A tyrosine flanked by two glycines marks a surface loop of RuvC, the bacterial endonuclease that resolves Holliday junctions. This loop and the neighbouring helices form the target site for a nanobody.

Target sequence: MRVLGIDPGIARLGWGVILEVSGEVKPIAYGCFTTDKRFQDDQRLQKLFSQINKVIKKYQPEVLAIEDLFFAANAKTALQVGQARGIVLLAAALAGLKVNSYTPLKIKLSLVGYGRAEKYQVQQMVETLLRIKEKIKIDDTADALAVALTHCYLYKLEQKLK

Starting nanobody: QVQLQESGGGLVQAGGSLRLSCVASGRTEGIPVMVWFRQAPGKERKFVAAIRRRHTVYAESVKGRFTISRDNAKNTVHLQMNSLKPEDTAVYYCHSVDLLTEEQYWGKGTQVTVSS

Predicted starting complex, target first:
Amino acid sequence: MRVLGIDPGIARLGWGVILEVSGEVKPIAYGCFTTDKRFQDDQRLQKLFSQINKVIKKYQPEVLAIEDLFFAANAKTALQVGQARGIVLLAAALAGLKVNSYTPLKIKLSLVGYGRAEKYQVQQMVETLLRIKEKIKIDDTADALAVALTHCYLYKLEQKLK
Amino acid sequence: QVQLQESGGGLVQAGGSLRLSCVASGRTEGIPVMVWFRQAPGKERKFVAAIRRRHTVYAESVKGRFTISRDNAKNTVHLQMNSLKPEDTAVYYCHSVDLLTEEQYWGKGTQVTVSS
Repeated sequence: MRVLGIDPGIARLGWGVILEVSGEVKPIAYGCFTTDKRFQDDQRLQKLFSQINKVIKKYQPEVLAIEDLFFAANAKTALQVGQARGIVLLAAALAGLKVNSYTPLKIKLSLVGYGRAEKYQVQQMVETLLRIKEKIKIDDTADALAVALTHCYLYKLEQKLK
Repeated sequence: QVQLQESGGGLVQAGGSLRLSCVASGRTEGIPVMVWFRQAPGKERKFVAAIRRRHTVYAESVKGRFTISRDNAKNTVHLQMNSLKPEDTAVYYCHSVDLLTEEQYWGKGTQVTVSS
């Protein structure tokens, strides 16, 4: 099963594709898309949509795993994350991907085992589980891989417990 | 229901070692991660280490001194604590979460006291 993980945002959008076979996980590709803040939001979203479609075409994922929105005090940031999330969902629907959303709490519980896990702890577990030897420099990329891993483990657990 | 039982605590001199154990019983199929926490008097519980199969994460304060390991045949997780310091004095708790239900399980704790 190939899973595309996304950490949505307009300025930075983290992405990662993971292969899962019989409980074993491997990274296929990962990165972070950025947009130029000098452009209007519609142009930035169009760029992200194009980039996401290229990732889907190249790596042929079967599932999208995406982080749920968490509403913070900053309404402007929440709206921009929602816009980026919307174009990711549209790209997935057009490509026929199954979509799964996960809360930050679920991601932390799945990977580290407690809900107040720090970002560095989540990133360490991502690197260990995927056998990535070099530290992932961009938090958004690590977060995208984290949500993809969360899907892989919950899917396997659900199949096991049917 | 899952039940967690810690053991192996005690009094030890600074620089010494202890090995904690946590035995999990009951319906454990939904629990892929086992976690050690500790709580000093009057303070909040703090993360110590987690293990998922053979993959581990440690709090920075214990890296290089503590080792978490798992014996799946016995449903047991161990915490080997070396080079103990007075600052490691706390009640140590075993913790897990069922990923499907999000139910949390805690052991009763085991006291570790490190004297100067």

All structures and binding outcomes here come from computation rather than measurement. Residues are numbered sequentially along each chain, not by an antibody scheme.

At the start, the nanobody's F37 and F47 rest against that tyrosine, target Y114, while its V33 and V35 lie on target G113. CDR2 covers the target helix bearing M125, and CDR3 reaches target L109 and L157. Each round changes the parent, the best nanobody so far, and is compared with it.

Could E102P boost the nanobody's affinity for the target?

Prediction: No, it likely reduces binding. In the parent, CDR3 residue E102 forms a salt bridge with target K106 and packs against K106 and L109. The proline variant cannot be placed on the target with confidence. Proline has no charge to offer the lysine and restricts the backbone, either of which could explain the loss. The parent keeps E102.

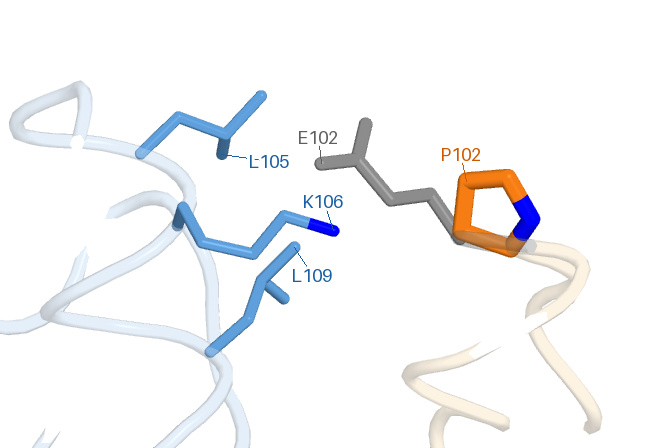
E102P near target L105, K106 and L109, with the old side chain in gray, the new one in orange and target residues in blue. Each close-up shows one of several predicted models, with close polar atoms joined by dashes; some don't hold up in repeat predictions, and the text doesn't count them.

If we make V57W, do we lose affinity?

Prediction: Yes, affinity falls sharply. V57, in CDR2, sits against target Q121 and M125. With tryptophan there, no reliable binding pose emerges. The large, rigid indole may simply not fit where a compact valine meets the helix. The change is dropped.

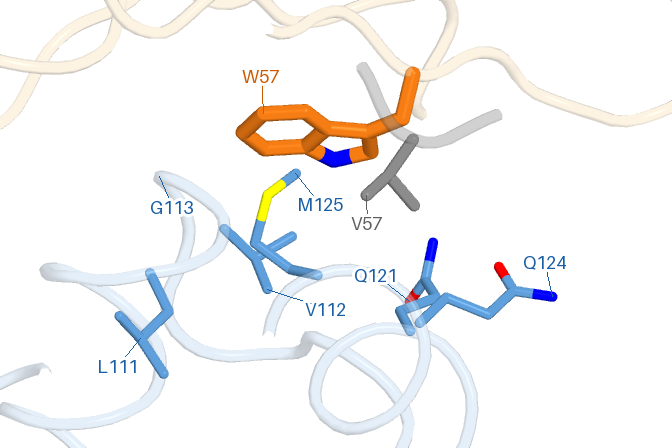
V57W beside target Q121, Q124 and M125 and the stretch from L111 to G113.

Is the V97L variant's binding stronger or weaker?

Prediction: Much weaker. CDR3 residue V97 touches target L109 in the parent, whereas the variant's position on the target is uncertain. Leucine is just as nonpolar but reaches farther, which suggests that space is tight here. The parent is unchanged.

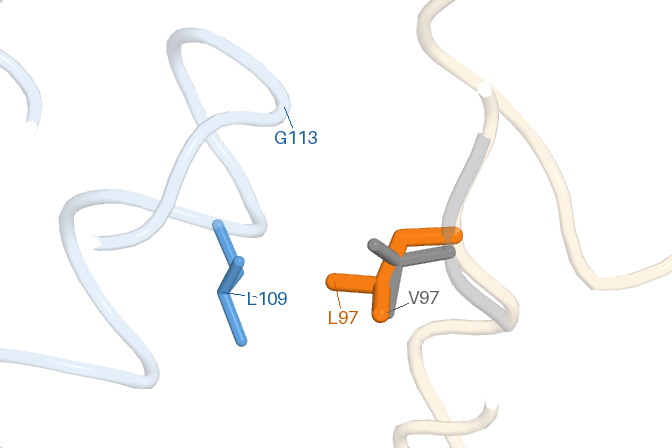
V97L with target L109 and G113.

Does L100I improve binding to the target?

Prediction: No, it is roughly neutral. L100, in CDR3, lies against target L157 and L161. Isoleucine keeps L157 and trades L161 for E158. This part of the helix seems to accept either branching pattern in a nonpolar side chain. With no clear gain, L100 stays.

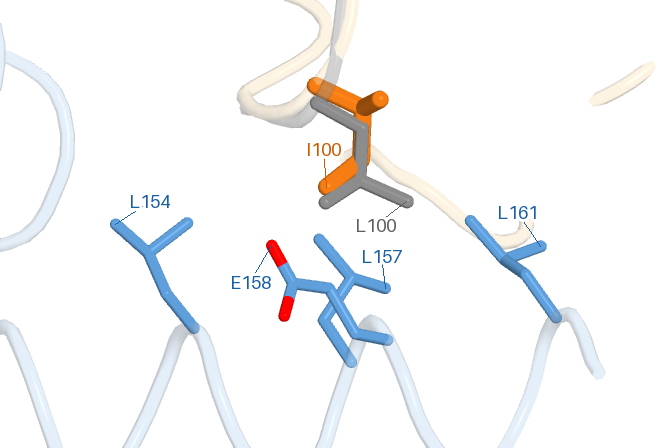
L100I alongside target L154, L157, E158 and L161.

What is the best estimate for G30A/V57I: does it strengthen, weaken or preserve binding?

Prediction: It strengthens binding, by this estimate. In CDR1, G30 only grazes target L157, and alanine supplies a methyl group that packs against it. In CDR2, isoleucine keeps valine's contacts with target Q121 and M125 and also reaches Q124. Elsewhere, nanobody R54 gains a salt bridge with target E24, while nanobody A50 loses touch with target V112.

Each change adds a single carbon and plausibly fills a small gap, but their contributions cannot be separated. Both pass into the new parent.

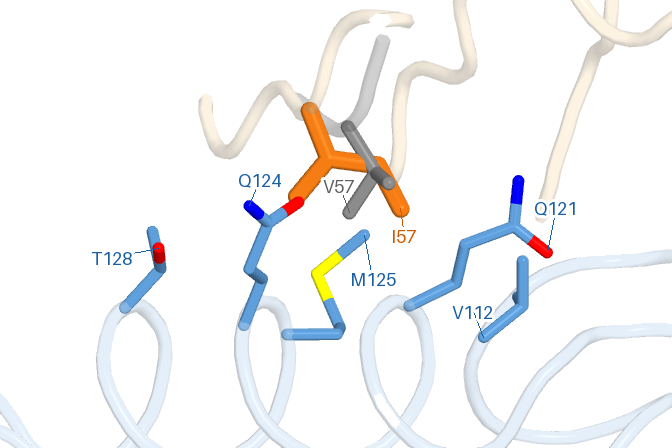
V57I among target V112, Q121, Q124, M125 and T128.

Is it true that Q104E would leave binding unaffected?

Prediction: No, binding would rise. Neither glutamine nor glutamate at this CDR3 position holds a steady contact with the target, so the contacts do not explain the gain. The added negative charge might suit a site containing lysines such as target K106, though that is conjecture. E104 is carried forward.

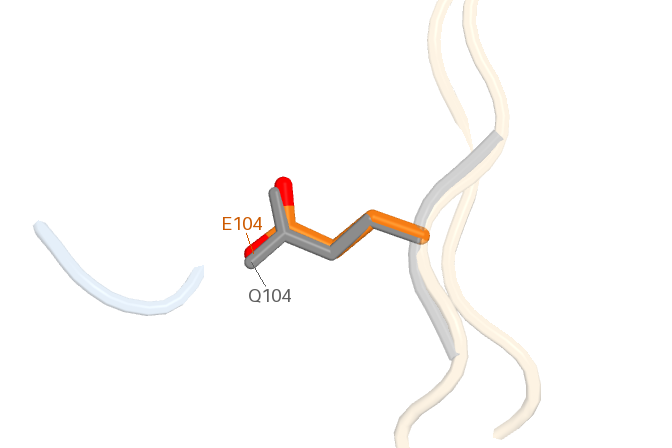
Q104E, with no target residue close enough to be drawn.

Could E102D boost affinity for the target?

Prediction: No, it likely reduces binding. Like glutamate, aspartate forms the salt bridge with target K106 and packs on L109, and nanobody L100 even picks up a contact with target L161. Nothing in these contacts accounts for the decline. Perhaps the shorter side chain reaches the lysine with poorer geometry; charge alone does not appear to be enough. E102 remains.

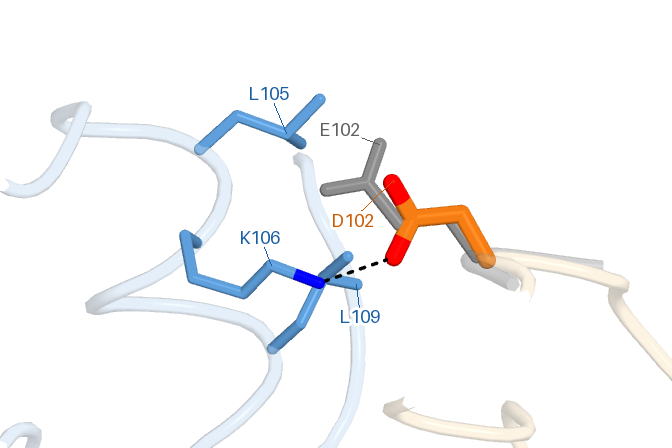
E102D next to target L105, K106 and L109.

If we make H55R/I57M, do we lose affinity?

Prediction: Yes, affinity falls steeply. H55, in CDR2, rests on target T128 and L129. Arginine keeps those contacts but extends to target R131, bringing like charges together. Methionine at 57 holds target Q121 and M125 but gives up Q124, and nanobody F47 loses its contact with Q121. Repulsion, poorer packing by the flexible methionine, or both could be responsible. Neither change is kept.

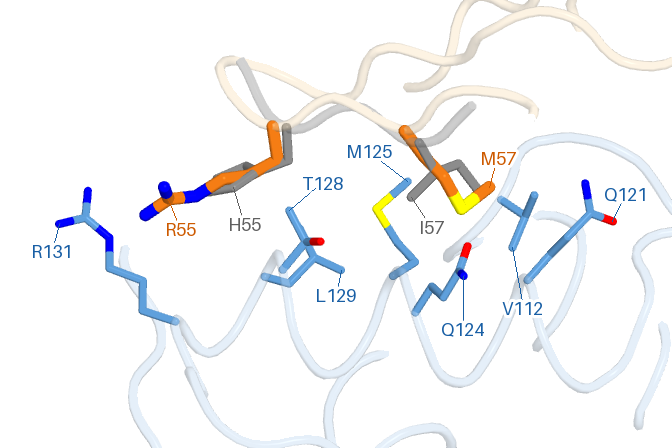
H55R and I57M with target V112 and the stretch from Q121 to R131, including M125, T128 and L129.

Which word fits the H55A variant's binding, stronger or weaker?

Prediction: Stronger. Alanine still touches target T128 and L129, so the histidine ring is not needed for those contacts. Nearby, nanobody R53 gains a hydrogen bond to the backbone of target G23. A smaller side chain may let CDR2 settle more comfortably against the target. The parent now carries A55.

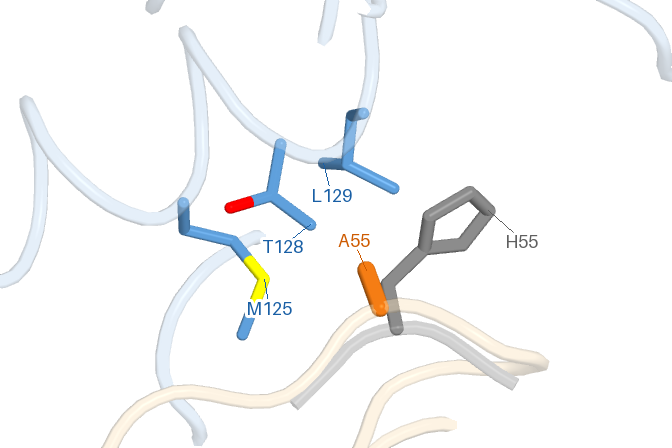
H55A facing target M125, T128 and L129.

Does T56A/I57Y improve binding to the target?

Prediction: No, it makes binding far worse. CDR2 position 56 only brushes target T128, whether as threonine or alanine. Tyrosine at 57 retains isoleucine's contacts with target Q121, Q124 and M125 and adds a hydrogen bond to Q124, while nanobody R52 gains a contact with target L129.

These additions leave the drop unexplained. Given the result for tryptophan, an ill-fitting aromatic ring is a reasonable suspect, though this round does not isolate it. The pair is set aside.

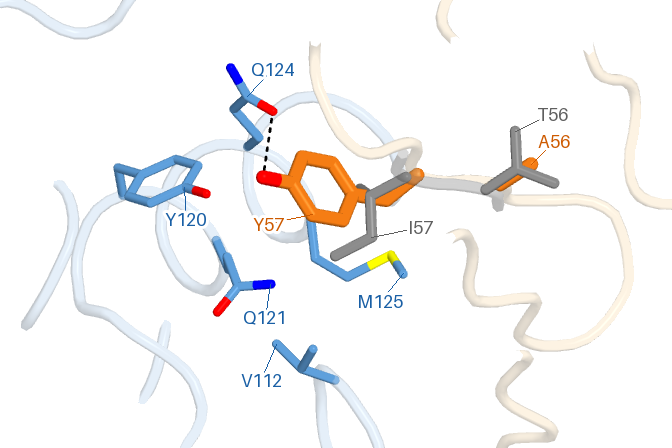
T56A and I57Y near target V112, Y120, Q121, Q124 and M125.

Would Y58E strengthen, weaken or preserve binding, at a best estimate?

Prediction: It preserves binding, by this estimate. Y58, in CDR2, makes only glancing contact with target Q124, and glutamate has no lasting contact at all. Nanobody A55 gains a contact with target M125. That so different a side chain matters so little suggests position 58 is peripheral. The parent keeps its tyrosine.

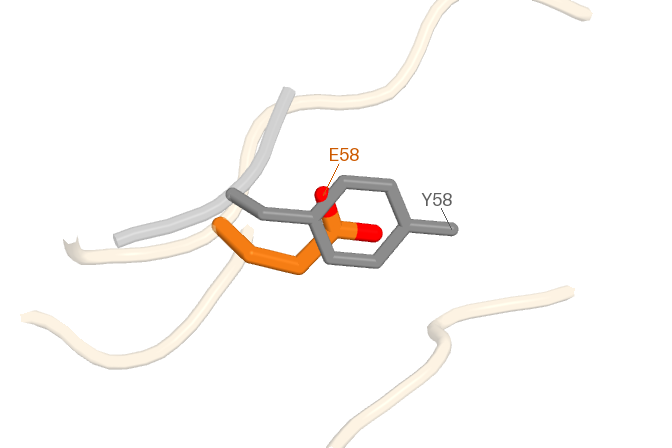
Y58E, which has no target residue near enough to be shown.

Is it true that V33M/L99M would leave binding unaffected?

Prediction: No, binding would drop a long way. In CDR1, methionine keeps V33's contacts with target V112 and G113 and adds L111. In CDR3, methionine reproduces L99's backbone hydrogen bond to target K106 and its packing on L109, S110, L154 and L157. Nanobody L100 also gains a contact with target E158.

The contacts give no clear cause. Long, flexible methionines may fit less snugly than the branched residues they replace, but either change could be at fault. V33 and L99 stay.

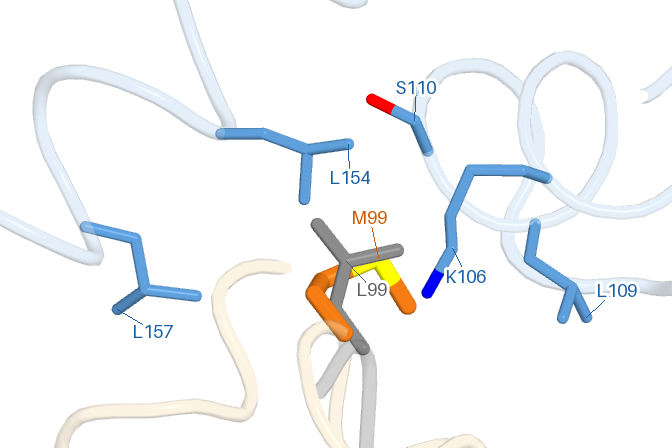
L99M amid target K106, L109, S110, L154 and L157.

Could E29V/I57S boost affinity for the target?

Prediction: No, it likely reduces binding greatly. E29, in CDR1, packs on target L161, whereas valine only skims L157, K160 and L161. Serine at 57 hydrogen-bonds to target Q124 and still touches M125, but loses isoleucine's packing on Q121 and Q124.

Nanobody R54 gains a salt bridge with target E24, a hydrogen bond to the backbone of L129 and a contact with R131. These apparently cannot offset the thinner packing at one or both changed positions. The parent stands.

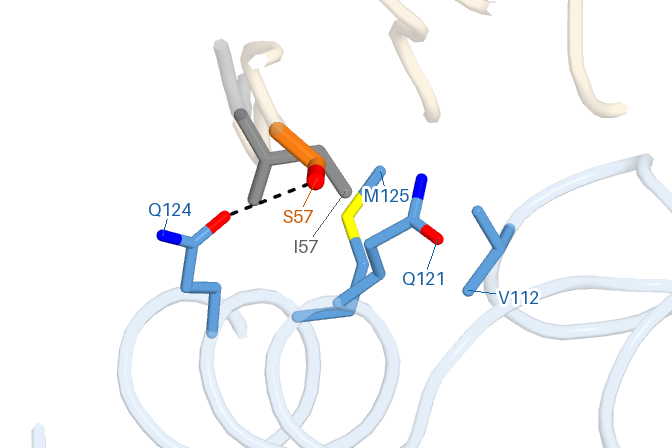
I57S with target V112, Q121, Q124 and M125.

If we make T56A/V97A, do we lose affinity?

Prediction: No, we gain it. Position 56 again barely meets target T128. At 97, valine's packing on target L109 gives way to alanine's light touch on L109 and G113. Other nanobody residues gain contacts: R52 with target L129, L99 with target K106, and E102 with target L105.

Less bulk at 97 may let CDR3 sit closer, consistent with the poor prediction for leucine. However, the R52 contact appears in both rounds containing T56A, so that change may contribute too. Both enter the parent.

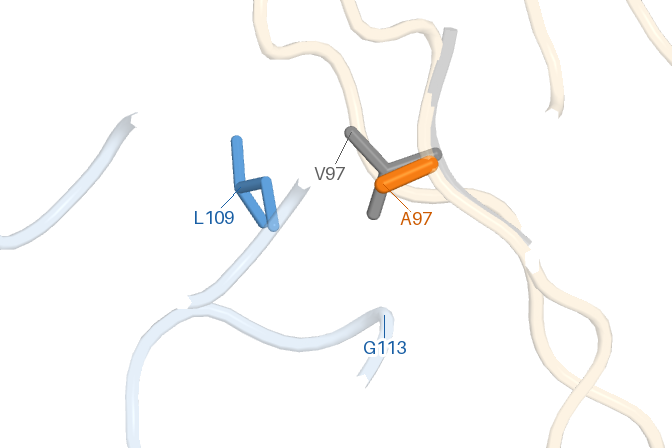
V97A beside target L109 and G113.

Is the M34F variant's binding stronger or weaker?

Prediction: Neither; it is about equal. This CDR1 position has no steady target contact as methionine or phenylalanine, and probably points into the nanobody's core. Nanobody E104 gains a hydrogen bond to the backbone of target G115, while nanobody E29 loses its contact with target L161. M34 is retained.

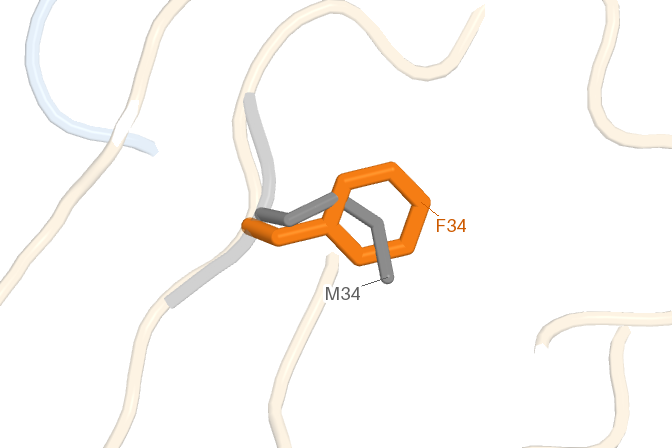
M34F, with no target residue within drawing distance.

The best design overall carries G30A/H55A/T56A/V57I/V97A/Q104E. It has a confidently modelled interface and is predicted to bind far better than the starting nanobody.

Final nanobody: QVQLQESGGGLVQAGGSLRLSCVASGRTEAIPVMVWFRQAPGKERKFVAAIRRRAAIYAESVKGRFTISRDNAKNTVHLQMNSLKPEDTAVYYCHSADLLTEEEYWGKGTQVTVSS

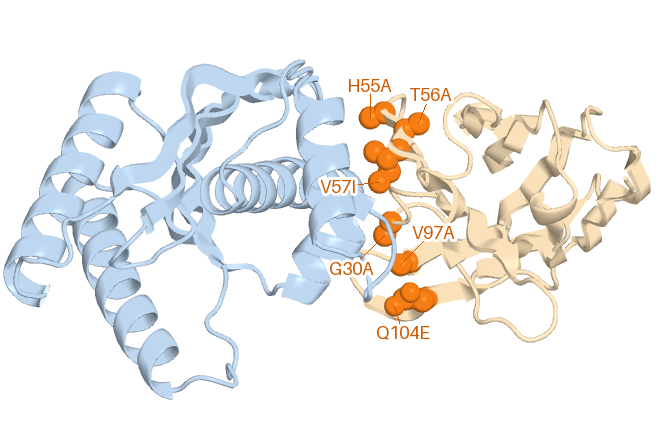
The whole final complex, with the target in pale blue, the nanobody in pale orange and side chains that differ from the start as orange spheres.

What, then, does this target want from a binder? In the final model, nanobody V33, V35, F37 and F47 cover the target loop from V112 to Y114, and H95 hydrogen-bonds to the backbone of target G113. Nanobody R52 bonds to the backbone of target S110, R53 pairs with target E24, and L99 packs among target L109, L154 and L157. Most of these nanobody positions are never varied, so their importance is inferred from contacts.

The predictions favor glutamate at nanobody 102, opposite target K106, and at 104. They favor a medium, branched nonpolar residue at 57, against target M125, and a small one at 55. Alanines at 30, 56 and 97 are also favored, though only as parts of paired changes. Positions 34, 58 and 100 tolerate the substitutions tried.

They argue against tryptophan at 57, leucine at 97, and proline or aspartate at 102. Paired changes also cast doubt on tyrosine, methionine or serine at 57, valine at 29, methionine at 33 or 99, and a positive charge near target R131. Throughout, the predictions seem to reward a close fit more than extra bulk or additional contacts.